Engineer: The target is a peptidoglycan-binding protein from an unclassified Ruegeria.

Target sequence, possibly a single domain: MTKRTAAEDKARNEEVGLQLDQPTRQRVEETLTRLGYDAGPSDGVFDDRTRTAIRGFQKEWHFVETGYLDEVTFVRLLAIGIY

Starting minibinder: SKEKIKRIFEKYLRKVRRKAKKKPEILLRAEKALKTAYNILVKVGSDFSEEVIQEAFQSIFDRFIA

In silico complex, binder last:
């Protein structure tokens, strides 16, 4: 069980506000996997591996490393993941 | 809002059609990619800024056209 910071709480609330459906969450996991992160299974369920993968992506792109899909993280992953 | 997303999407559709008019395979793929992004963005429950929306479509445009 991990304690969350204020920045993490804000990013978590932004992710909730995105209201992502299951196919969109799967797309995010697939994109993280294609980029070389271990995001866990691409099943639309974000687990601890997914959070670690999101933090890695955020670090590489110089976003705040929260492990949650804030708007800029989501938009960047969306754009990268669409063929 | 959905109106912002639609306006910027249509801007990028016009750009793709102009830049790839002699390359129909690229045009078709770029239009499909832009439409996919549009459909996802309009169903997402956030009110994205114009800058964030434009970044999404610009990134897709650059991959296919640039």

Analyst: Every structure and outcome here comes from computation, not measurement.

Engineer: Binder V52 rests against target V75. What is the verdict on V52→T: tighter, looser or the same?

Analyst: The same, by prediction. Threonine still touches V75, probably because its branched shape resembles valine's. The starting design remains our baseline.

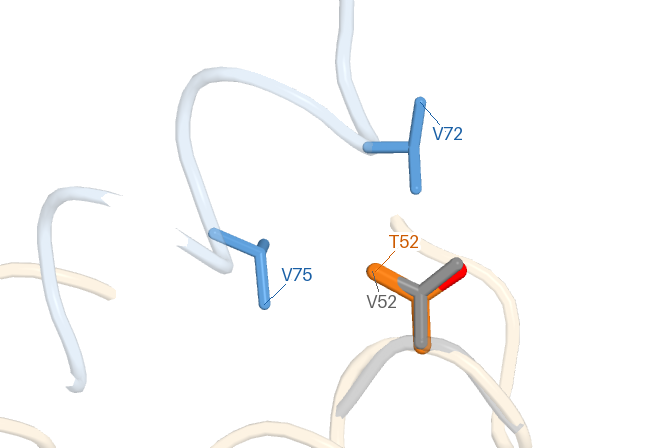
Binder mutation V52→T, with the old side chain gray, the new one orange, and target V72 and V75 blue. The close-ups each come from a single predicted structure, whose polar contacts are dashed; the text goes by what most predictions agree on, which may be fewer bonds.

Engineer: Binder I40 touches target R27 and L78, loop residue F48 meets target L18, E71, F74 and V75, and E55 forms a salt bridge with target R76. Does I40→M, F48→Q and E55→I make a poorer binder, as my colleague thinks?

Analyst: Yes, predicted binding is far weaker. No reliable bound structure emerges. Losing the aromatic ring or the charge pair could matter, but the mutations cannot be separated.

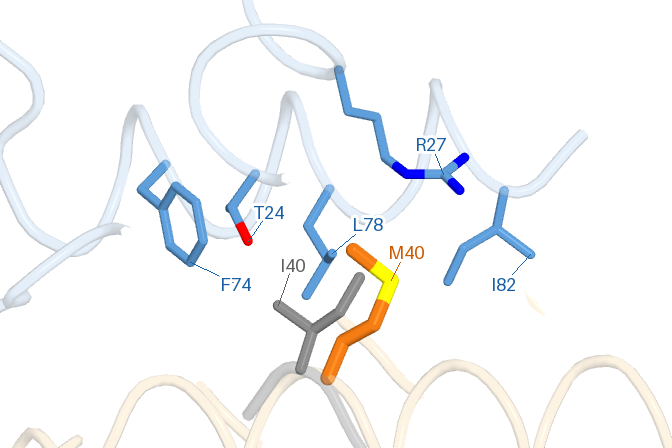
Binder I40→M with target R27, F74 and L78.

Engineer: Are S46→A, F48→L and R63→K together likely to be harmful? Besides F48's contacts, binder S46 hydrogen-bonds to target E71, and R63 to the target backbone at A79, I80 and I82.

Analyst: Yes, they are predicted to be very harmful. A46 touches target E71 and makes a backbone hydrogen bond with G17, but L48 keeps only E71, and K63 just leans on target Y83. Lost nonpolar packing and the missing bonds at 63 may both contribute.

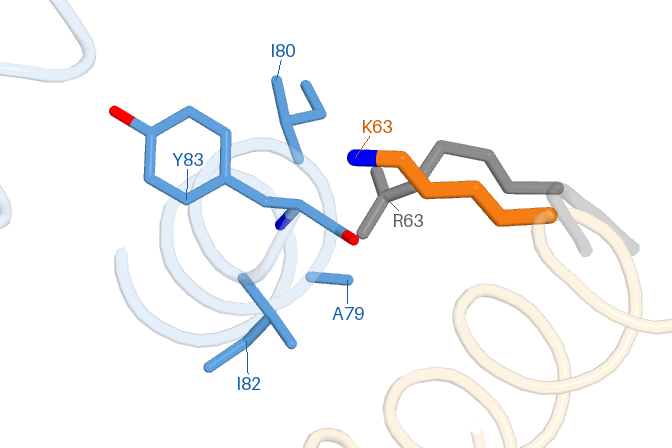
Binder R63→K with target A79, I80, I82 and Y83.

Engineer: Tighter, looser or the same for F48→M, E55→Y and R63→K? That replaces the binder's loop ring, its partner for target R76 and its backbone-binding arginine.

Analyst: About the same in the model, so the baseline stands. M48 retains target E71 and V75, while Y55 touches V75 and hydrogen-bonds to R76. K63 keeps arginine's backbone bonds here, so lysine can evidently fill that role.

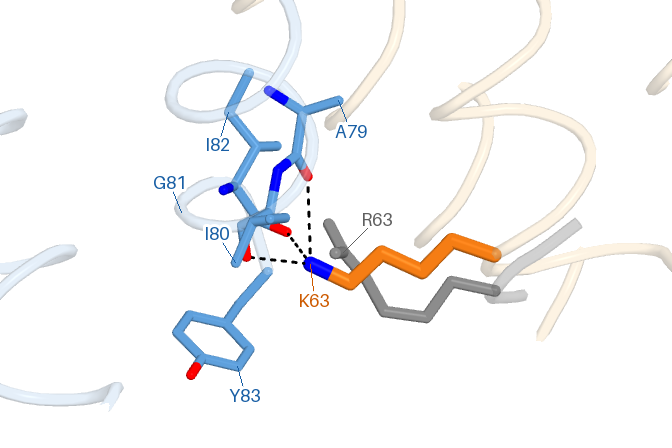
Binder R63→K beside target residues A79 through Y83.

Engineer: My colleague expects weaker binding from S59→E, R63→K and I65→L, all in the binder's third helix. S59 grazes target A79, R63 holds the target backbone, and I65 has no stable contact. Do you agree?

Analyst: No, predicted binding is stronger, and this mutant becomes the baseline. E59 lies against target A79 and takes over the R76 salt bridge from binder E55. K63 keeps the backbone bonds and adds packing against target I80, while L65 stays uninvolved. Binder S49 gains hydrogen bonds to target E71, though binder K43 and F64 lose contacts. E59 plausibly helps, but is not tested alone.

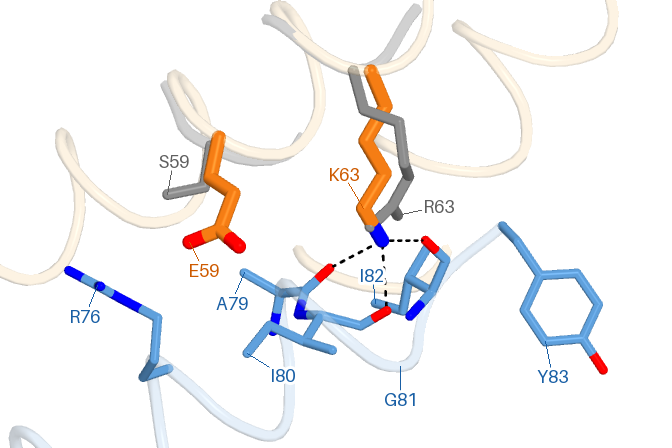
Binder R63→K and S59→E with target R76, A79, I80 and I82.

Engineer: Would L41→F, V44→Y and S49→N hurt? Binder L41 touches target L78, V44 touches target L20 and F74, and S49 bonds to target E71.

Analyst: No, the predicted effect is neutral, and they are not kept. F41 shifts to target V75. Y44 reaches target L18, L20, T24 and F74 and hydrogen-bonds to D21, while N49 keeps only its backbone bond to E71. Gains and losses may cancel.

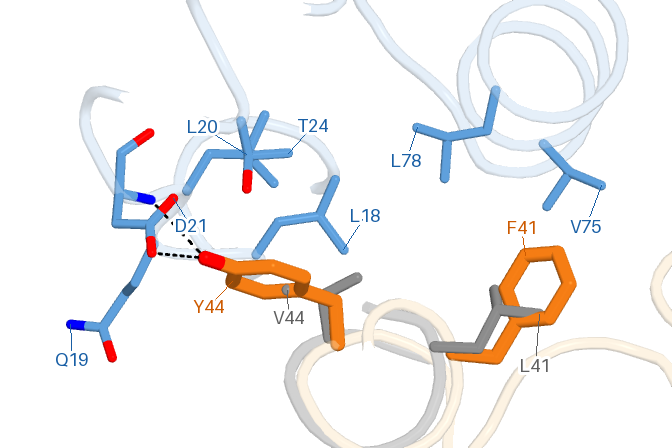
Binder V44→Y and L41→F with target L18, L20, D21, T24, V75 and L78.

Engineer: What is your verdict on L28→K, V44→M and E59→S? Binder L28 has no lasting contact, V44 meets target L20 and F74, and E59 pairs with target R76.

Analyst: Much looser, as modelled. K28 stays out of contact and M44 adds target L18, but S59 hardly reaches R76 or A79. Binder S49 also loses its bonds to target E71. Removing the glutamate is a reasonable suspect, although binder E55 resumes the salt bridge.

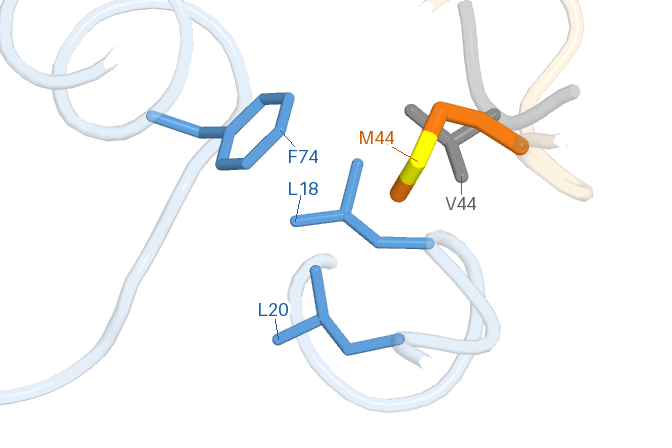
Binder V44→M with target L18, L20 and F74.

Engineer: My colleague thinks F48→I, A56→I and K63→W weaken binding. Binder F48 sits in the patch around target F74, A56 skims target V75 and A79, and K63 bonds to the target backbone. Your opinion?

Analyst: The prediction agrees, by a wide margin, and gives no dependable complex. Loss of the ring, crowding at 56 and removal of lysine's amino group are all possible causes.

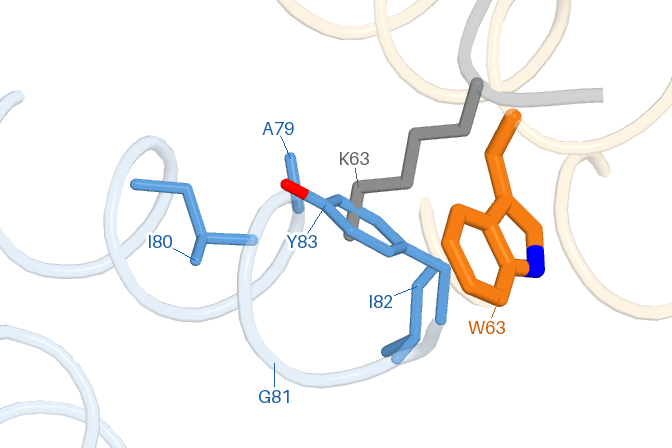
Binder K63→W with target residues A79 through Y83.

Engineer: Is harm likely from A56→L, K63→M and F64→V? Binder A56 and K63 sit as before, and F64 only brushes target Y83.

Analyst: Yes, weaker binding is expected. L56 contacts target V75, L78 and A79, and V64 contacts Y83. M63 touches A79 and Y83, bonding to the latter through its own backbone. Its side chain cannot donate lysine's hydrogen bonds, and the added packing apparently fails to compensate.

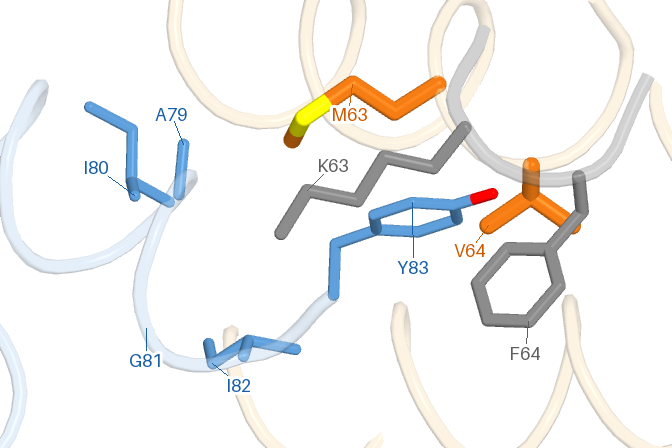
Binder K63→M and F64→V with target A79, I80, I82 and Y83.

Engineer: Tighter, looser or unchanged with A33→V, D47→E and K63→V? Binder A33 grazes target I82, D47 grazes target E71, and K63 makes its backbone bonds.

Analyst: Far looser by prediction, with no trustworthy arrangement to inspect. Valine lacks lysine's reach and polar tip, which may matter, but the other mutations could contribute.

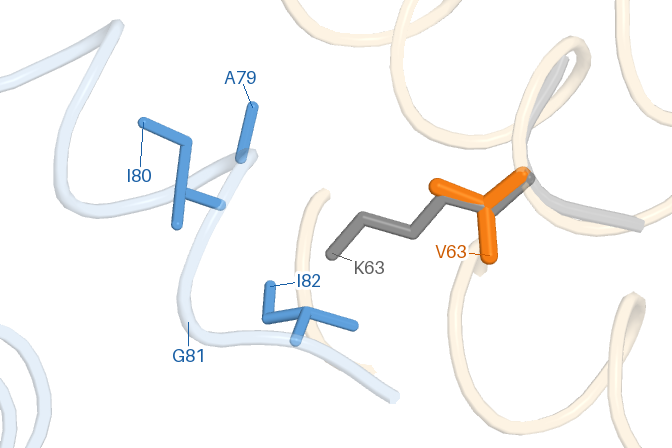
Binder K63→V, laid onto the baseline's pose, with target residues A79 through I82.

Engineer: Is my colleague right that V52→T, E55→N and K63→A bind more poorly? Binder V52 touches target E71 and V75, E55 now has no steady partner, and K63 holds the target backbone.

Analyst: Yes, much more poorly in the model. T52 keeps both contacts and N55 remains unpaired, whereas A63 loses the hydrogen bonds and merely touches target Y83. Since V52→T was neutral earlier, losing lysine is the likeliest cause.

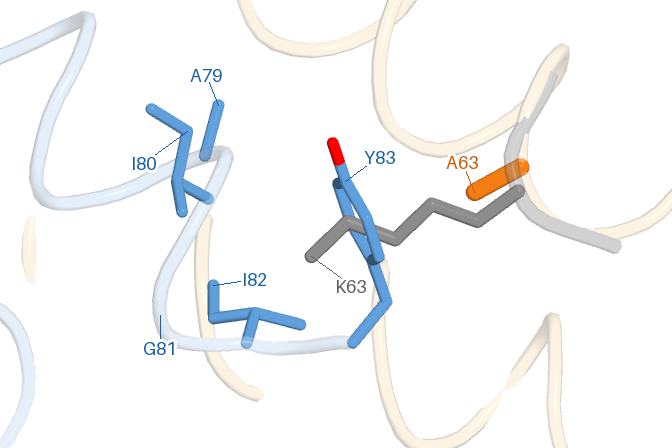
Binder K63→A with target A79, I80, I82 and Y83.

Engineer: Is V52→G alone likely to hurt, where the binder's valine meets target E71 and V75?

Analyst: Yes, predicted binding weakens. Glycine scarcely reaches V75. With threonine tolerated, this suggests the position needs some side-chain bulk against the target helix.

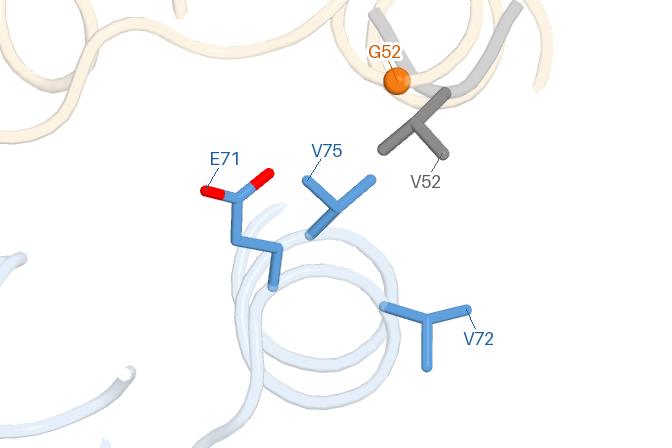
Binder V52→G with target E71, V72 and V75.

Engineer: And your verdict on A56→G? That binder alanine lightly touches target V75 and A79.

Analyst: Tighter, by prediction, making this the new baseline. G56 has the same faint contacts, while binder V52 gains target V72. Removing the methyl may let the helices settle together, despite glycine's usual cost to helix stability.

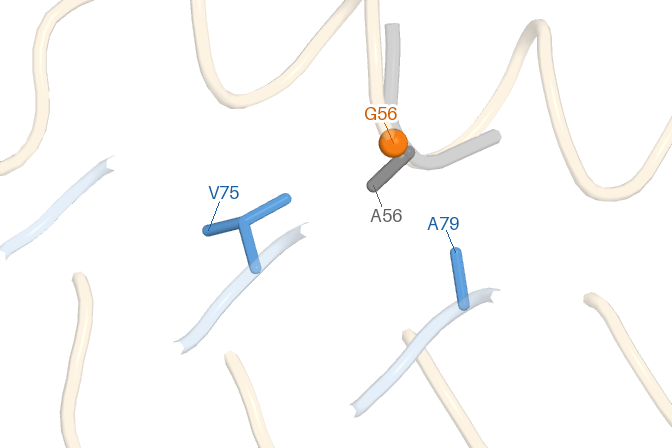
Binder A56→G with target V75 and A79.

Engineer: My colleague expects poorer binding from F48→K, replacing the binder's ring among target L18, E71, F74 and V75. Is that so?

Analyst: Yes, the computed loss is large, and no credible complex forms. Lysine could in principle pair with E71, but it probably cannot replace a broad ring in this mostly nonpolar patch.

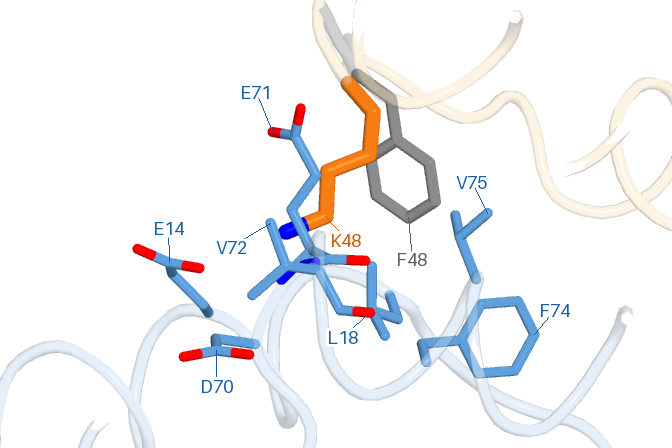
Binder F48→K, laid onto the baseline's pose, with target L18, E71, F74 and V75.

Engineer: Would K21→R, K23→R and S46→A be harmful? None of these binder loop residues currently has a stable target contact.

Analyst: No, they are predicted to help, and all enter the baseline. Neither arginine engages the target, and A46 only brushes target L18. Elsewhere, binder K43 bonds to target T24, E55 regains target R76, and E59 meets target I80, while binder S49 lets go of E71. The mutated residues' own contacts do not explain the gain.

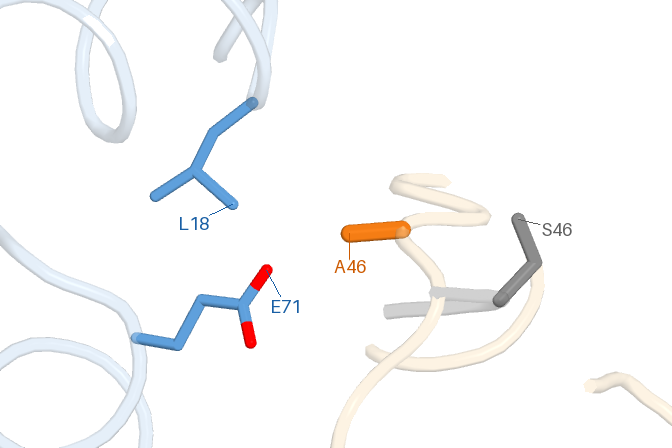
Binder S46→A with target L18 and E71.

Engineer: Binder K43 makes a salt bridge with target D21 and a hydrogen bond with T24. Is K43→M tighter, looser or the same?

Analyst: Predicted binding is comparable, so lysine stays. Methionine simply rests against D21. The polar contacts may be worth little overall, perhaps because water competes for them.

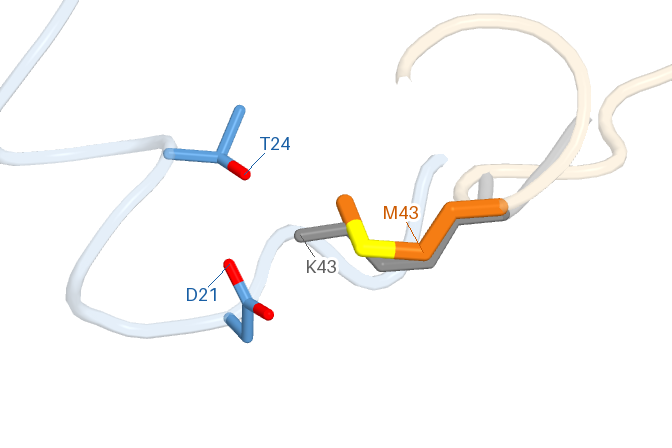
Binder K43→M with target D21 and T24.

Engineer: Do I40→R, G56→L and K63→R weaken binding, as my colleague suspects? Binder I40 lies against target R27 and L78, G56 skims V75 and A79, and K63 bonds to the target backbone.

Analyst: Yes, greatly, according to the prediction. R40 keeps its neighbours but brings positive charge close to target R27. L56 presses against V75, L78 and A79, and R63 touches Y83 without the backbone bonds. Arginine makes those bonds in the starting design, so repulsion at 40 or bulk at 56 may be displacing it.

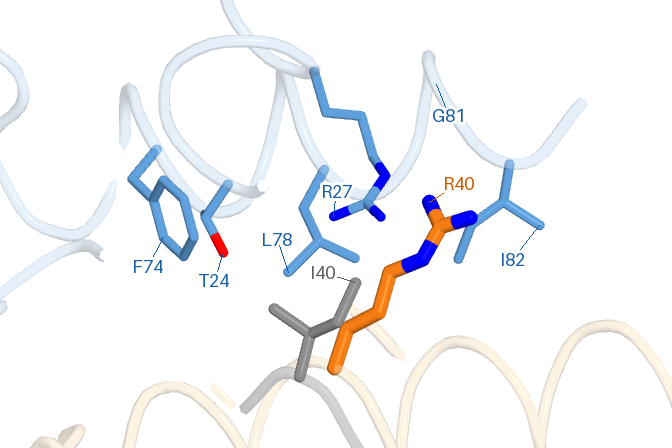
Binder I40→R with target R27, F74 and L78.

Engineer: Are R18→K, D47→N and V52→T likely to do harm? Binder R18 has no steady contact, D47 grazes target E71, and V52 meets target V72 and V75.

Analyst: No, they are expected to be neutral, and the baseline holds. Each replacement keeps the same contact pattern, consistent with such conservative changes.

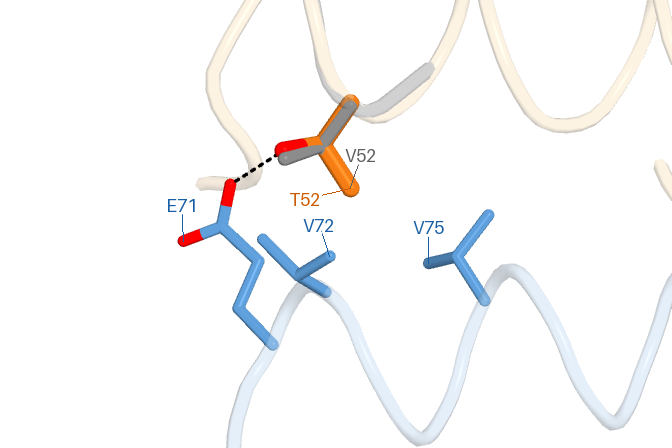
Binder V52→T with target E71, V72 and V75.

Engineer: What is the verdict on D47→I, at that binder loop position just within reach of target E71?

Analyst: Looser, as computed. I47 also just grazes E71, while binder A46 gains target L18 and binder F64 loses target Y83. The local contacts offer no explanation. Since asparagine is tolerated, the loop may prefer a small polar residue.

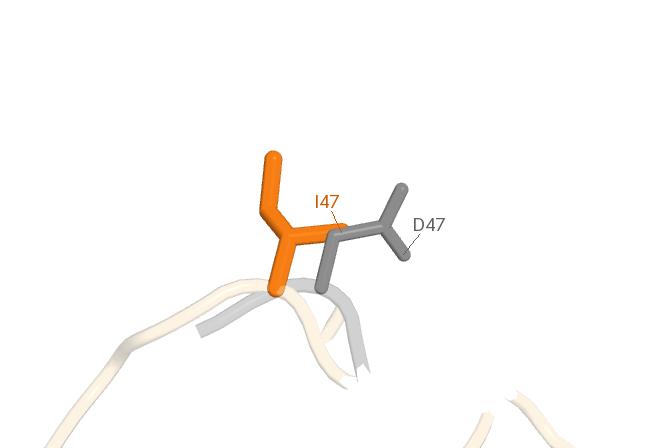
Binder D47→I, with no target residue near enough to draw.

Engineer: Which design comes out best overall?

Analyst: The one carrying K21→R, K23→R, S46→A, A56→G, S59→E, R63→K and I65→L. It is predicted to bind far better than the start, with a confidently modelled interface.

Final sequence: SKEKIKRIFEKYLRKVRRKARKRPEILLRAEKALKTAYNILVKVGADFSEEVIQEGFQEIFDKFLA

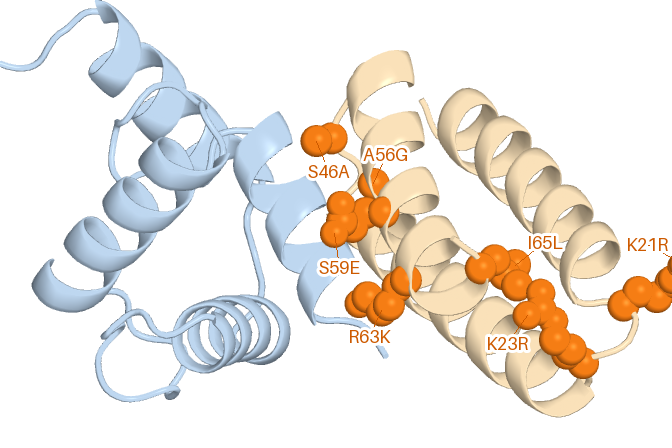
The final complex, with the target pale blue, the binder pale orange, and side chains that differ from the start as orange spheres.

Engineer: What does this target want from a binder?

Analyst: The predictions favor a nonpolar core around binder F48, covering target L18, F74 and V75 beside E71. Methionine is tolerated there in one combination. Binder T36, I40, L41 and V44 extend the packing across target I82, L78 and L20, while binder I60 and F64 meet target A79 and Y83.

They also favor a long, positive hydrogen-bond donor at binder position 63, lysine or arginine, for the target backbone at A79, I80 and I82, where a helix ends. Along the binder's third helix, they prefer valine or threonine at 52, glycine at 56, and glutamate at 59, with E55 or E59 pairing with target R76.

They argue against lysine at binder position 48, glycine at 52 and isoleucine at 47. On the less certain evidence of combined mutations, they also disfavor nonpolar residues at 63, bulk at 56, and a positive charge at 40 beside target R27.